Student: The target is a carboxymuconolactone decarboxylase-like domain-containing protein from Actinomycetes: MNAEYARIPQIPQESTELLRRVVPPPNRPPLLYLAMAANPAVLRAYVEGPILGLHGLLHTGQLPADERELCILRVTARCRAEHEWGVHVAYFGKTSGLSSVQVAATVLGESVEQPWTPRQRAIVTVADAMVDLRELTDTELAEIDGVLSVATRTEIVAIAAQYLGISATCRALGLPPEPGAPRFPDAVSN

The starting nanobody, numbered sequentially, is: QVQLQESGGGLVQAGGSLRLSCAASGNIPSKLALGWYRQAPGKEREFVASISRGGSTNYADSVKGRFTISRDNAKNTVYLQMNSLKPEDTAVYYCAVILPGYISPGGIVLYWGQGTQVTVSS

This is the structural model for those sequences.
């Protein structure tokens, strides 16, 4: 599995130039970027797009880092996109302020109530509805209306939609976890 | 539109000092860092130093102790004080807008300045 993305045919020169511009040596480009690099238009659309572009949602908007990462971790976990989940735990999770219990709960908790504040639960509820491609119930809307402003909810939905697509991409391309990146925690095996 | 304007490059003898400036204008998100990369003739660009809006700094090992990055948030300007310059420091120095975190040292570069030449003669 790991060898498949390493066997990507010769990367077009335009993609090589873009990768060097975005991730200058000696740093290695992220595996997702390398996989997208087979098509320069795809790579450019991603690195200049609504998540990573200069004004992308990863570094703009109103969400504090812990809420942004909670949304991302829940979406990627629900999509079983271990690659992207691990990247976010490794590189953003520590500075986000999420506890290790909360990080694990994004994967292990189907109806997790124990680690979430009311506001965090609302974020998880929106993320789950997005992954399931369903409307929120009246009960869910009542909960959300009490703790998330329209502006905040809009940002959560936008981030969740982008990471649903990124999750599908990571899975379709068979991306392995980044070296050293955290893996999905296991439930109690017995 | 984002613009990065470098200044302060020039010719200096080994052991000397230069101070580079990068004036940033336009709407640069506050969570992004500003920093410096350099490109010597025939080589790839390499990270030099970065500074967050909050003042957190990172340096490449090759410049630690000799270079100091600083920032004036009111002027949205970043500075690179380069002391004890060596001929190996000869390069075009580029200001950059950086998404820190994943790539260390440095980060994902989201925007580049035009560059300023620094030449260190022996």
């Amino acid at each position: 599995m790991n060898a498949e993305y390493a066997r990507i045919p010769q990367i077009p020169q335009e993609s090589t130039e873009l990768l060097r511009r975005v991730v200058p040596p000696p740093n290695r480009p992220p595996l997702l970027y390398l996989a997208m690099a087979a098509n320069p238009a795809v790579l450019r659309a991603y690195v200049e797009g609504p998540i990573l572009g200069l004004h992308g949602l990863l570094h703009t908007g109103q969400l504090p880092a812990d809420e942004r990462e909670l949304c991302i971790l829940r979406v990627t976990a629900r999509c079983r996109a271990e690659h992207e989940w691990g990247v976010h735990v490794a590189y953003f999770g520590k500075t986000s302020g999420l506890s290790s219990v909360q990080v694990a709960a994004t994967v292990l908790g189907e109806s997790v109530e124990q680690p979430w504040t009311p506001r965090q639960r609302a974020i998880v509820t929106v993320a789950d509805a997005m992954v399931d491609l369903r409307e929120l119930t009246d009960t869910e809307l009542a909960e959300i209306d009490g703790v998330l402003s329209v502006a905040t909810r809009t940002e959560i939905v936008a981030i969740a939609a982008q990471y649903l697509g990124i999750s599908a991409t990571c899975r379709a391309l068979g991306l392995p976890p980044e070296p050293g990146a955290p893996r999905f925690p296991d439930a109690v095996s017995n | 539109q984002v613009q990065l304007q470098e200044s302060g490059g020039g010719l200096v003898q080994a052991g000397g000092s230069l101070r580079l400036s990068c004036a940033a204008s336009g709407n640069i998100p506050s969570k992004l860092a500003l920093g410096w990369y350099r490109q010597a003739p025939g080589k790839e660009r390499e990270f030099v130093a970065s500074i967050s809006r909050g003042g957190s700094t990172n340096y490449a090992d090759s410049v630690k102790g000799r270079f100091t990055i600083s920032r004036d948030n009111a002027k949205n300007t970043v500075y690179l004080q380069m002391n004890s310059l060596k001929p190996e420091d000869t390069a075009v120095y580029y200001c950059a807008v950086i998404l820190p975190g994943y790539i260390s040292p440095g980060g994902i570069v989201l925007y580049w300045g035009q560059g300023t030449q620094v030449t260190v003669s022996s």

Tutor: Every structure and outcome here is computed, not measured.

Student: What does round one's Asn27 to Trp with Leu99 to Tyr do? These binder residues touch target His55 and His59, respectively.

Tutor: The predicted effect is negative. Trp27 adds target Thr60, but Tyr99 trades target His59 for Phe92, and Pro105 loses its backbone hydrogen bond to target Asn27. The larger rings may shift the fit.

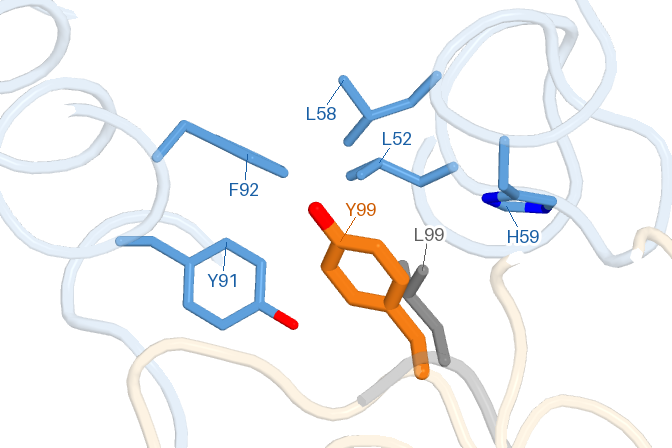
Leu99 to Tyr near target His59 and Phe92, with the old side chain gray, the new orange and the target blue. Each close-up shows one of several predicted models, with close polar atoms joined by dashes; the text follows the consensus of the predictions, so the two can differ.

Student: Round two tries Leu32 to Met, Gly107 to Leu and Leu110 to Ile. The originals meet target His59, Val22 (faintly) and Leu54, respectively.

Tutor: Here the predicted effect is strongly negative. No reliable binding arrangement emerges, so the cause stays open.

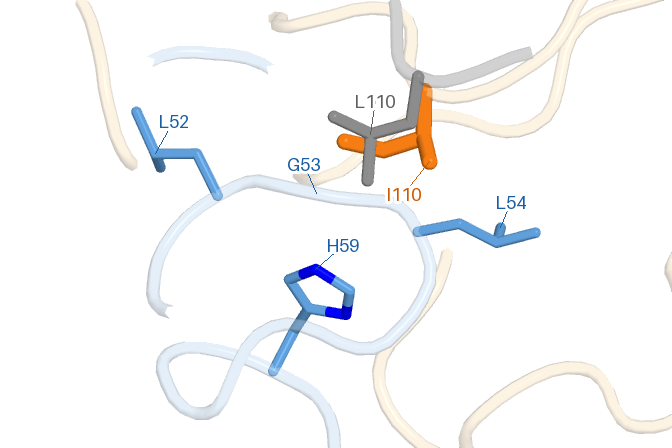
Leu110 to Ile near target Leu54 and His59.

Student: How about Leu32 to Arg, Gly107 to Met and Ile108 to Phe? Ile108 rests against target Tyr33.

Tutor: They have a negative predicted effect. Arg32 hydrogen-bonds to target His59, Phe108 adds target Val22 and Val23, and Met107 only grazes the surface. Binder Pro29 and Lys31 lose target His59, perhaps displaced by arginine.

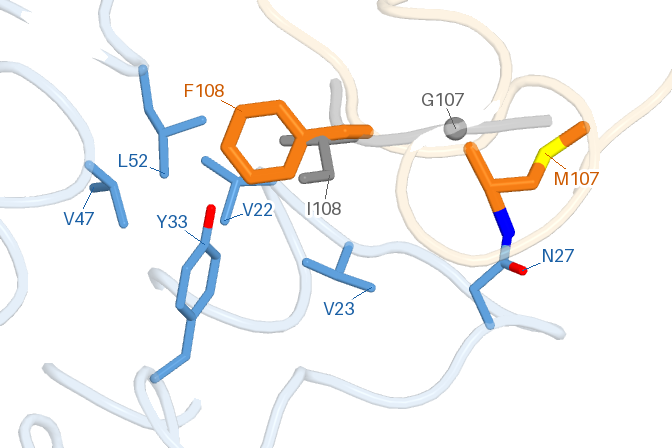
Ile108 to Phe and Gly107 to Met near target Val22, Val23 and Tyr33.

Student: Next come binder Asn27 to Ser, Leu32 to Met and Tyr102 to Ala. Tyr102, in CDR3, lies against target Pro30 and Tyr91.

Tutor: The predicted effect is negative. Met32 keeps target His59, but Ser27 loses target His55 and Ala102 retains only target Tyr91. Removing the ring probably sacrifices useful packing.

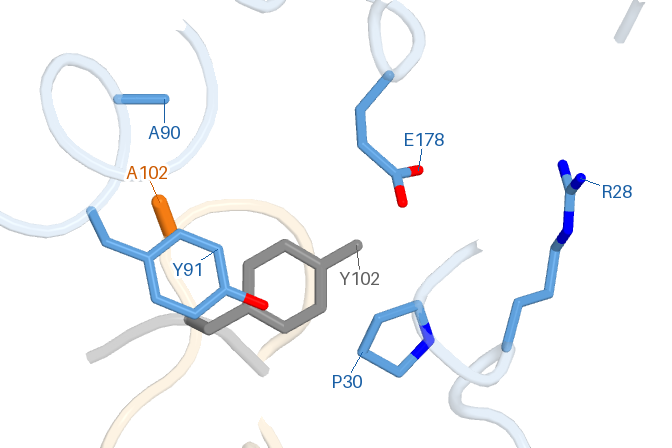
Tyr102 to Ala near target Pro30 and Tyr91.

Student: And Pro29 to Ser with Lys31 to Asn, in CDR1? Pro29 touches target Leu54, His55, His59 and Thr60; Lys31 touches target His59, near Arg68.

Tutor: This pair's predicted effect is positive, and it becomes the baseline. Both new residues hydrogen-bond to the backbone of target His59. Removing lysine may also ease repulsion from the positively charged target Arg68.

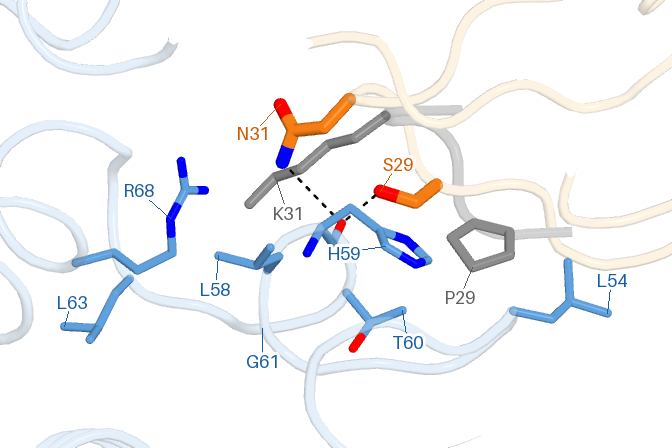
Pro29 to Ser and Lys31 to Asn near target His59, Thr60 and Arg68.

Student: Round six has Leu99 to Ser, Pro105 to Val and Leu110 to Ile. Both leucines now touch target His59, while Pro105 brushes target Asn27.

Tutor: The predicted effect comes out negative. Ile110 keeps its contacts and Val105 makes a backbone hydrogen bond to target Asn27, but Ser99 hardly reaches target His59. That thinner packing may be the cost.

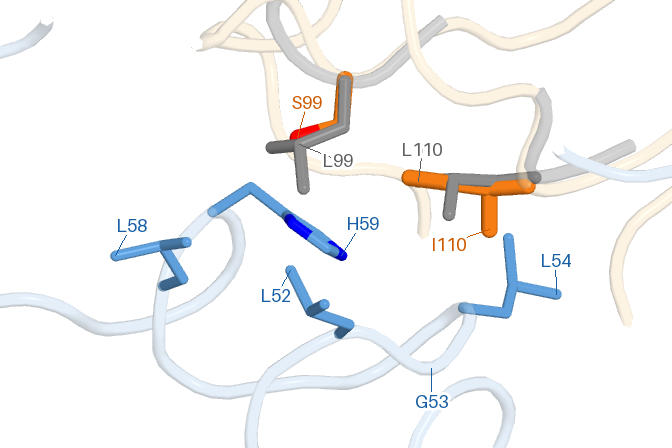
Leu110 to Ile and Leu99 to Ser near target Leu54 and His59.

Student: What of Asn31 to Gly, Tyr102 to Trp and Gly107 to Ser? Asn31 bonds to target His59, Gly107 skims target Val22 and Asn27, and Tyr102 contacts target Pro30, Val87, Tyr91 and Phe92.

Tutor: Their predicted effect is negative. Gly31 loses its hold, Ser107 stays peripheral, and Trp102 shifts to target Ala90, Tyr91 and Glu178, without tyrosine's backbone bond to Tyr91. Either lost bond could matter.

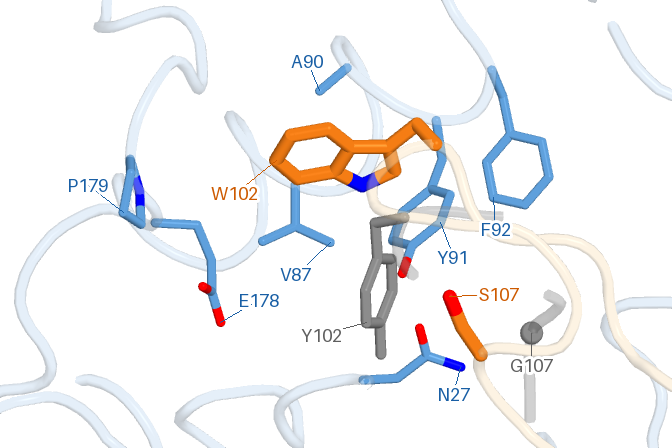
Tyr102 to Trp and Gly107 to Ser near target Asn27, Tyr91 and Glu178.

Student: Suppose Tyr102 to Ser joins Leu110 to Ala, where the leucine covers target Leu54 and His59?

Tutor: The predicted effect is heavily negative, with no dependable placement on the target. Shrinking both probably removes too much hydrophobic contact.

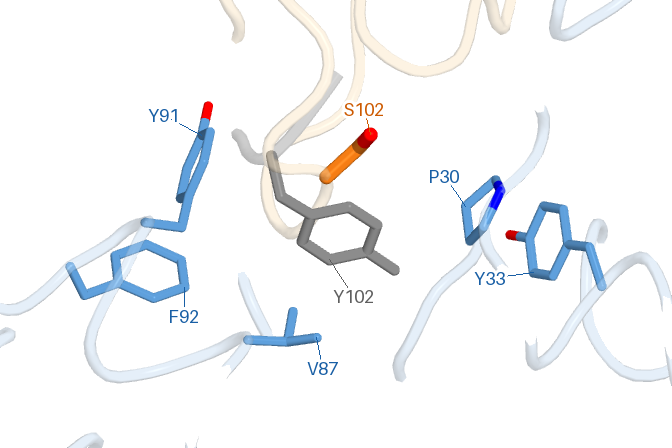
Tyr102 to Ser near target Pro30, Val87 and Tyr91.

Student: Round nine pairs Ser29 to Lys with Gly106 to Phe. Ser29 bonds to target His59; Gly106 has no lasting contact.

Tutor: Negative is the predicted effect. Phe106 reaches target Pro26 and Asn27, but Lys29 touches target His59 and Thr60 without the hydrogen bond, which may outweigh that gain.

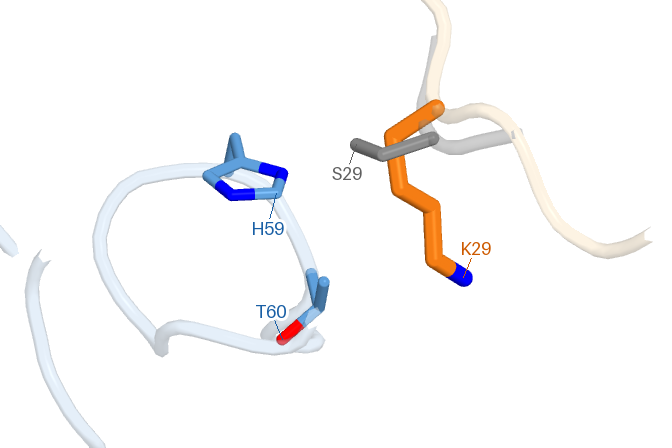
Ser29 to Lys near target His59 and Thr60.

Student: What about Leu32 to Val, at target His59, with Gly107 to Ala, beside target Val22 and Asn27?

Tutor: The predicted effect is neutral, so the baseline stays. Val32 keeps target His59 and Ala107 barely makes contact. Gains and losses elsewhere may cancel.

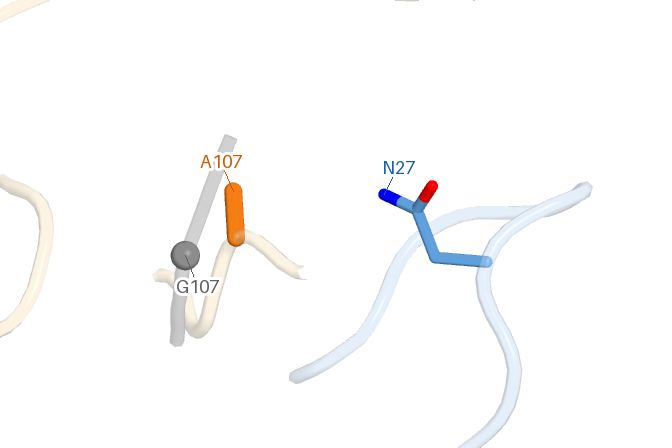
Gly107 to Ala near target Asn27.

Student: Then Leu32 to Tyr, Val109 to Ala and Leu110 to Met? The leucines touch target His59; Val109 pairs backbones with target Val22 and touches Pro24.

Tutor: A large negative effect is predicted, and no convincing complex forms. Crowding around target His59 or reduced packing at position 109 could contribute.

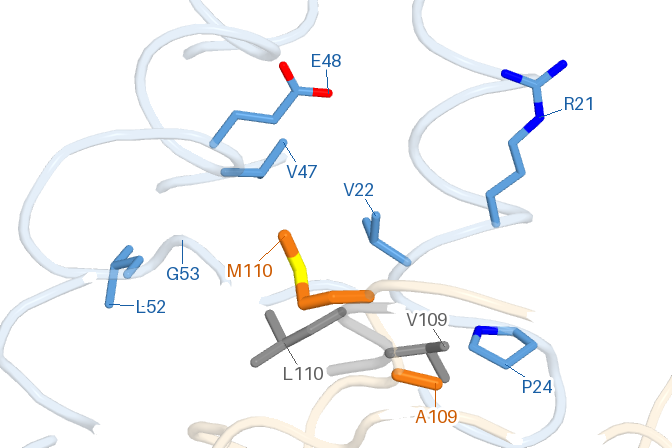
Val109 to Ala and Leu110 to Met near target Val22, Pro24 and Leu52.

Student: Round twelve brings Arg53 to Asn and Ser104 to Gly. Arg53, in CDR2, has no stable contact, and Ser104 grazes target Asn27.

Tutor: The predicted effect is positive, and both enter the baseline. Their contacts are unchanged and don't explain it, though glycine might let CDR3 bend more easily.

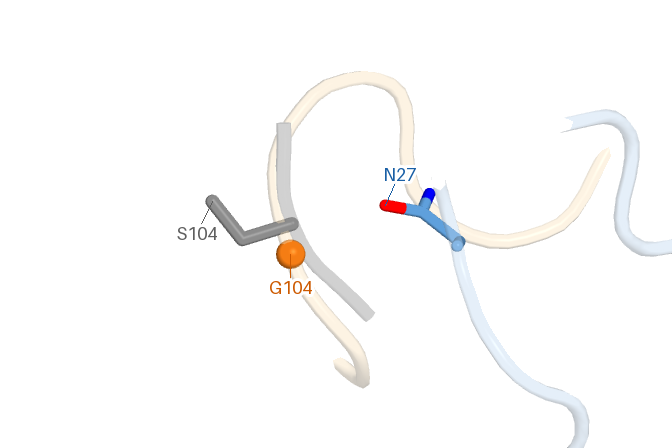
Ser104 to Gly near target Asn27.

Student: And Ser29 to Asn with Tyr102 to Phe? Ser29 still bonds to target His59, and Tyr102 still meets target Pro30, Val87, Tyr91 and Phe92.

Tutor: Together they give a negative predicted effect. Phe102 moves to target Ala90, Tyr91 and Glu178. Asn29 loses the hydrogen bond, suggesting serine fits there better.

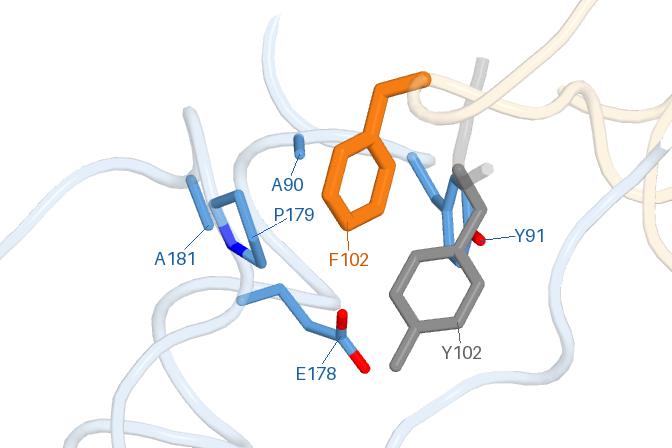
Tyr102 to Phe near target Ala90, Tyr91 and Glu178, with the old binder laid onto the new pose.

Student: What if Tyr102 to Phe comes with Pro100 to Asn and Ile103 to Thr? Pro100 has no steady partner; Ile103 touches target Val23, Asn27 and Pro30.

Tutor: The predicted effect is positive, and all three join the baseline. Thr103 hydrogen-bonds to the backbone of target Arg28, while the backbones of Gly104 and Gly106 bond to target Asn27. Phe102 meets target Val87, Tyr91 and Glu178, Asn100 stays free, and Asn31 loses its bond to target His59. The new network along the target loop plausibly helps, though no substitution is isolated.

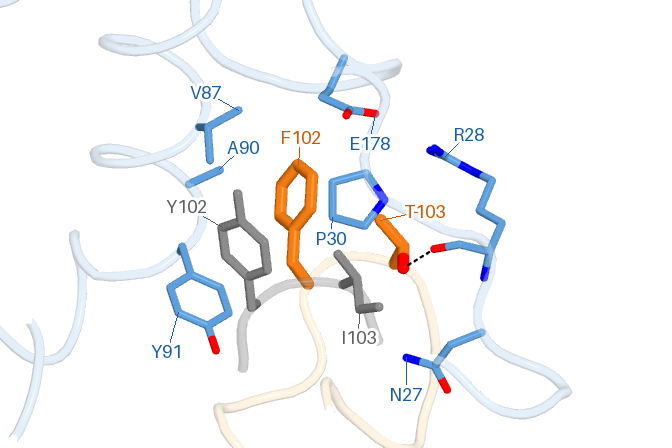
Ile103 to Thr and Tyr102 to Phe near target Asn27, Arg28 and Tyr91.

Student: Round fifteen tries Leu34 to Met and Gly54 to Lys, both binder positions without steady target contact.

Tutor: Their predicted effect is negative. Neither gains contact, and Gly104's bond to target Asn27 gives way to one from Gly107. Any cause is probably indirect.

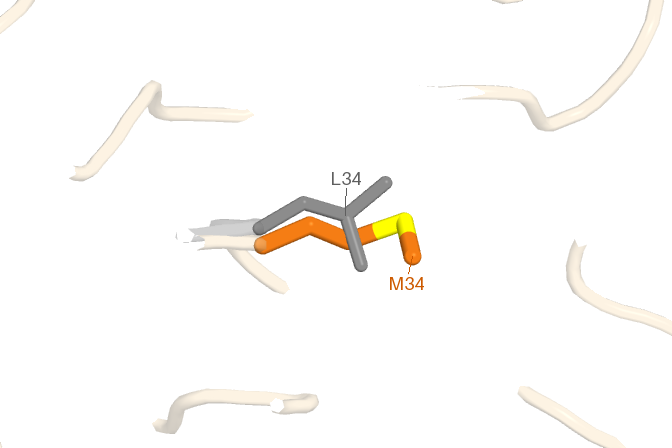
Leu34 to Met, with no target residue close enough to draw.

Student: And Leu34 to Met with Thr57 to Ala, another binder position lacking steady contact?

Tutor: Again the predicted effect is negative. Neither engages the target, and Gly104 and Gly106 lose their bonds to target Asn27, though Gly107 gains one. The shared methionine may disturb the nanobody's core.

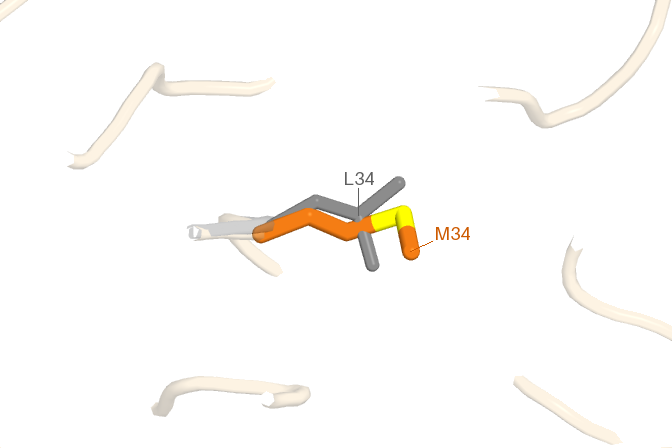
Leu34 to Met, with no target residue within drawing range.

Student: What about Asn31 to Ile and Gly106 to Ser? Asn31 now just brushes target His59, and Gly106's backbone bonds to target Asn27.

Tutor: The predicted effect is sharply negative. Ile31 rests on target His59 and Ser106 bonds to target Asn27, but Thr103 loses its backbone pairing with target Arg28, and Pro105 leaves target Pro26. The CDR3 turn may need glycine's flexibility.

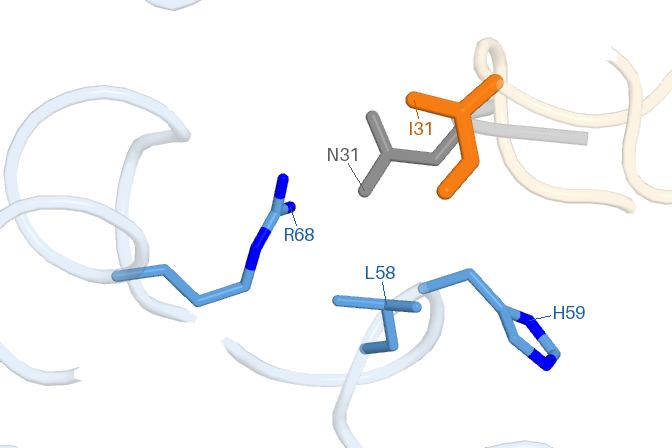
Asn31 to Ile near target Leu58, His59 and Arg68.

Student: Which design comes out best?

Tutor: The round fourteen baseline, which also carries the substitutions from rounds five and twelve, is predicted to bind far better than the start: QVQLQESGGGLVQAGGSLRLSCAASGNISSNLALGWYRQAPGKEREFVASISNGGSTNYADSVKGRFTISRDNAKNTVYLQMNSLKPEDTAVYYCAVILNGFTGPGGIVLYWGQGTQVTVSS

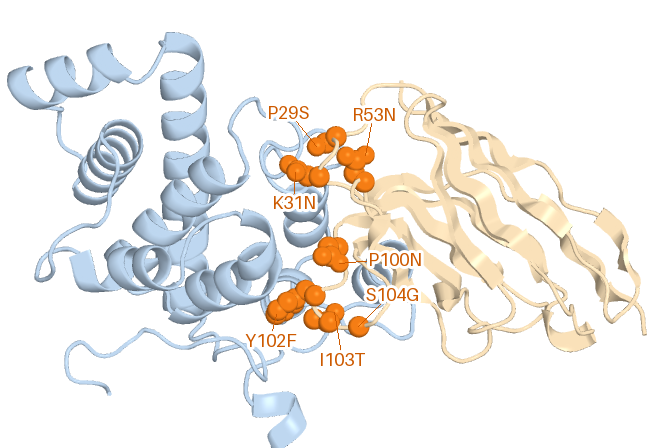
The final complex, target pale blue and binder pale orange, with side chains that differ from the start as orange spheres.

Student: So what does this target want from a binder?

Tutor: The predictions favor hydrogen bonds to its loops, flanked by hydrophobic packing. That means small polar Ser29 at target His59, Thr103 at target Arg28, and flexible Gly104 and Gly106 at target Asn27. Packing comes from an aromatic at binder position 102 against target Tyr91, Ile108 against target Tyr33, and Leu32 and Leu110 around target His59. The best design also keeps Val109 and Trp112 on target Pro24, and Glu44's salt bridge to target Arg20.

The predictions disfavor lysine near target His59, bulk at binder position 107, small residues at 102, and replacing Leu34, Gly106 or Leu110. Since substitutions always come in groups, each single preference remains an inference.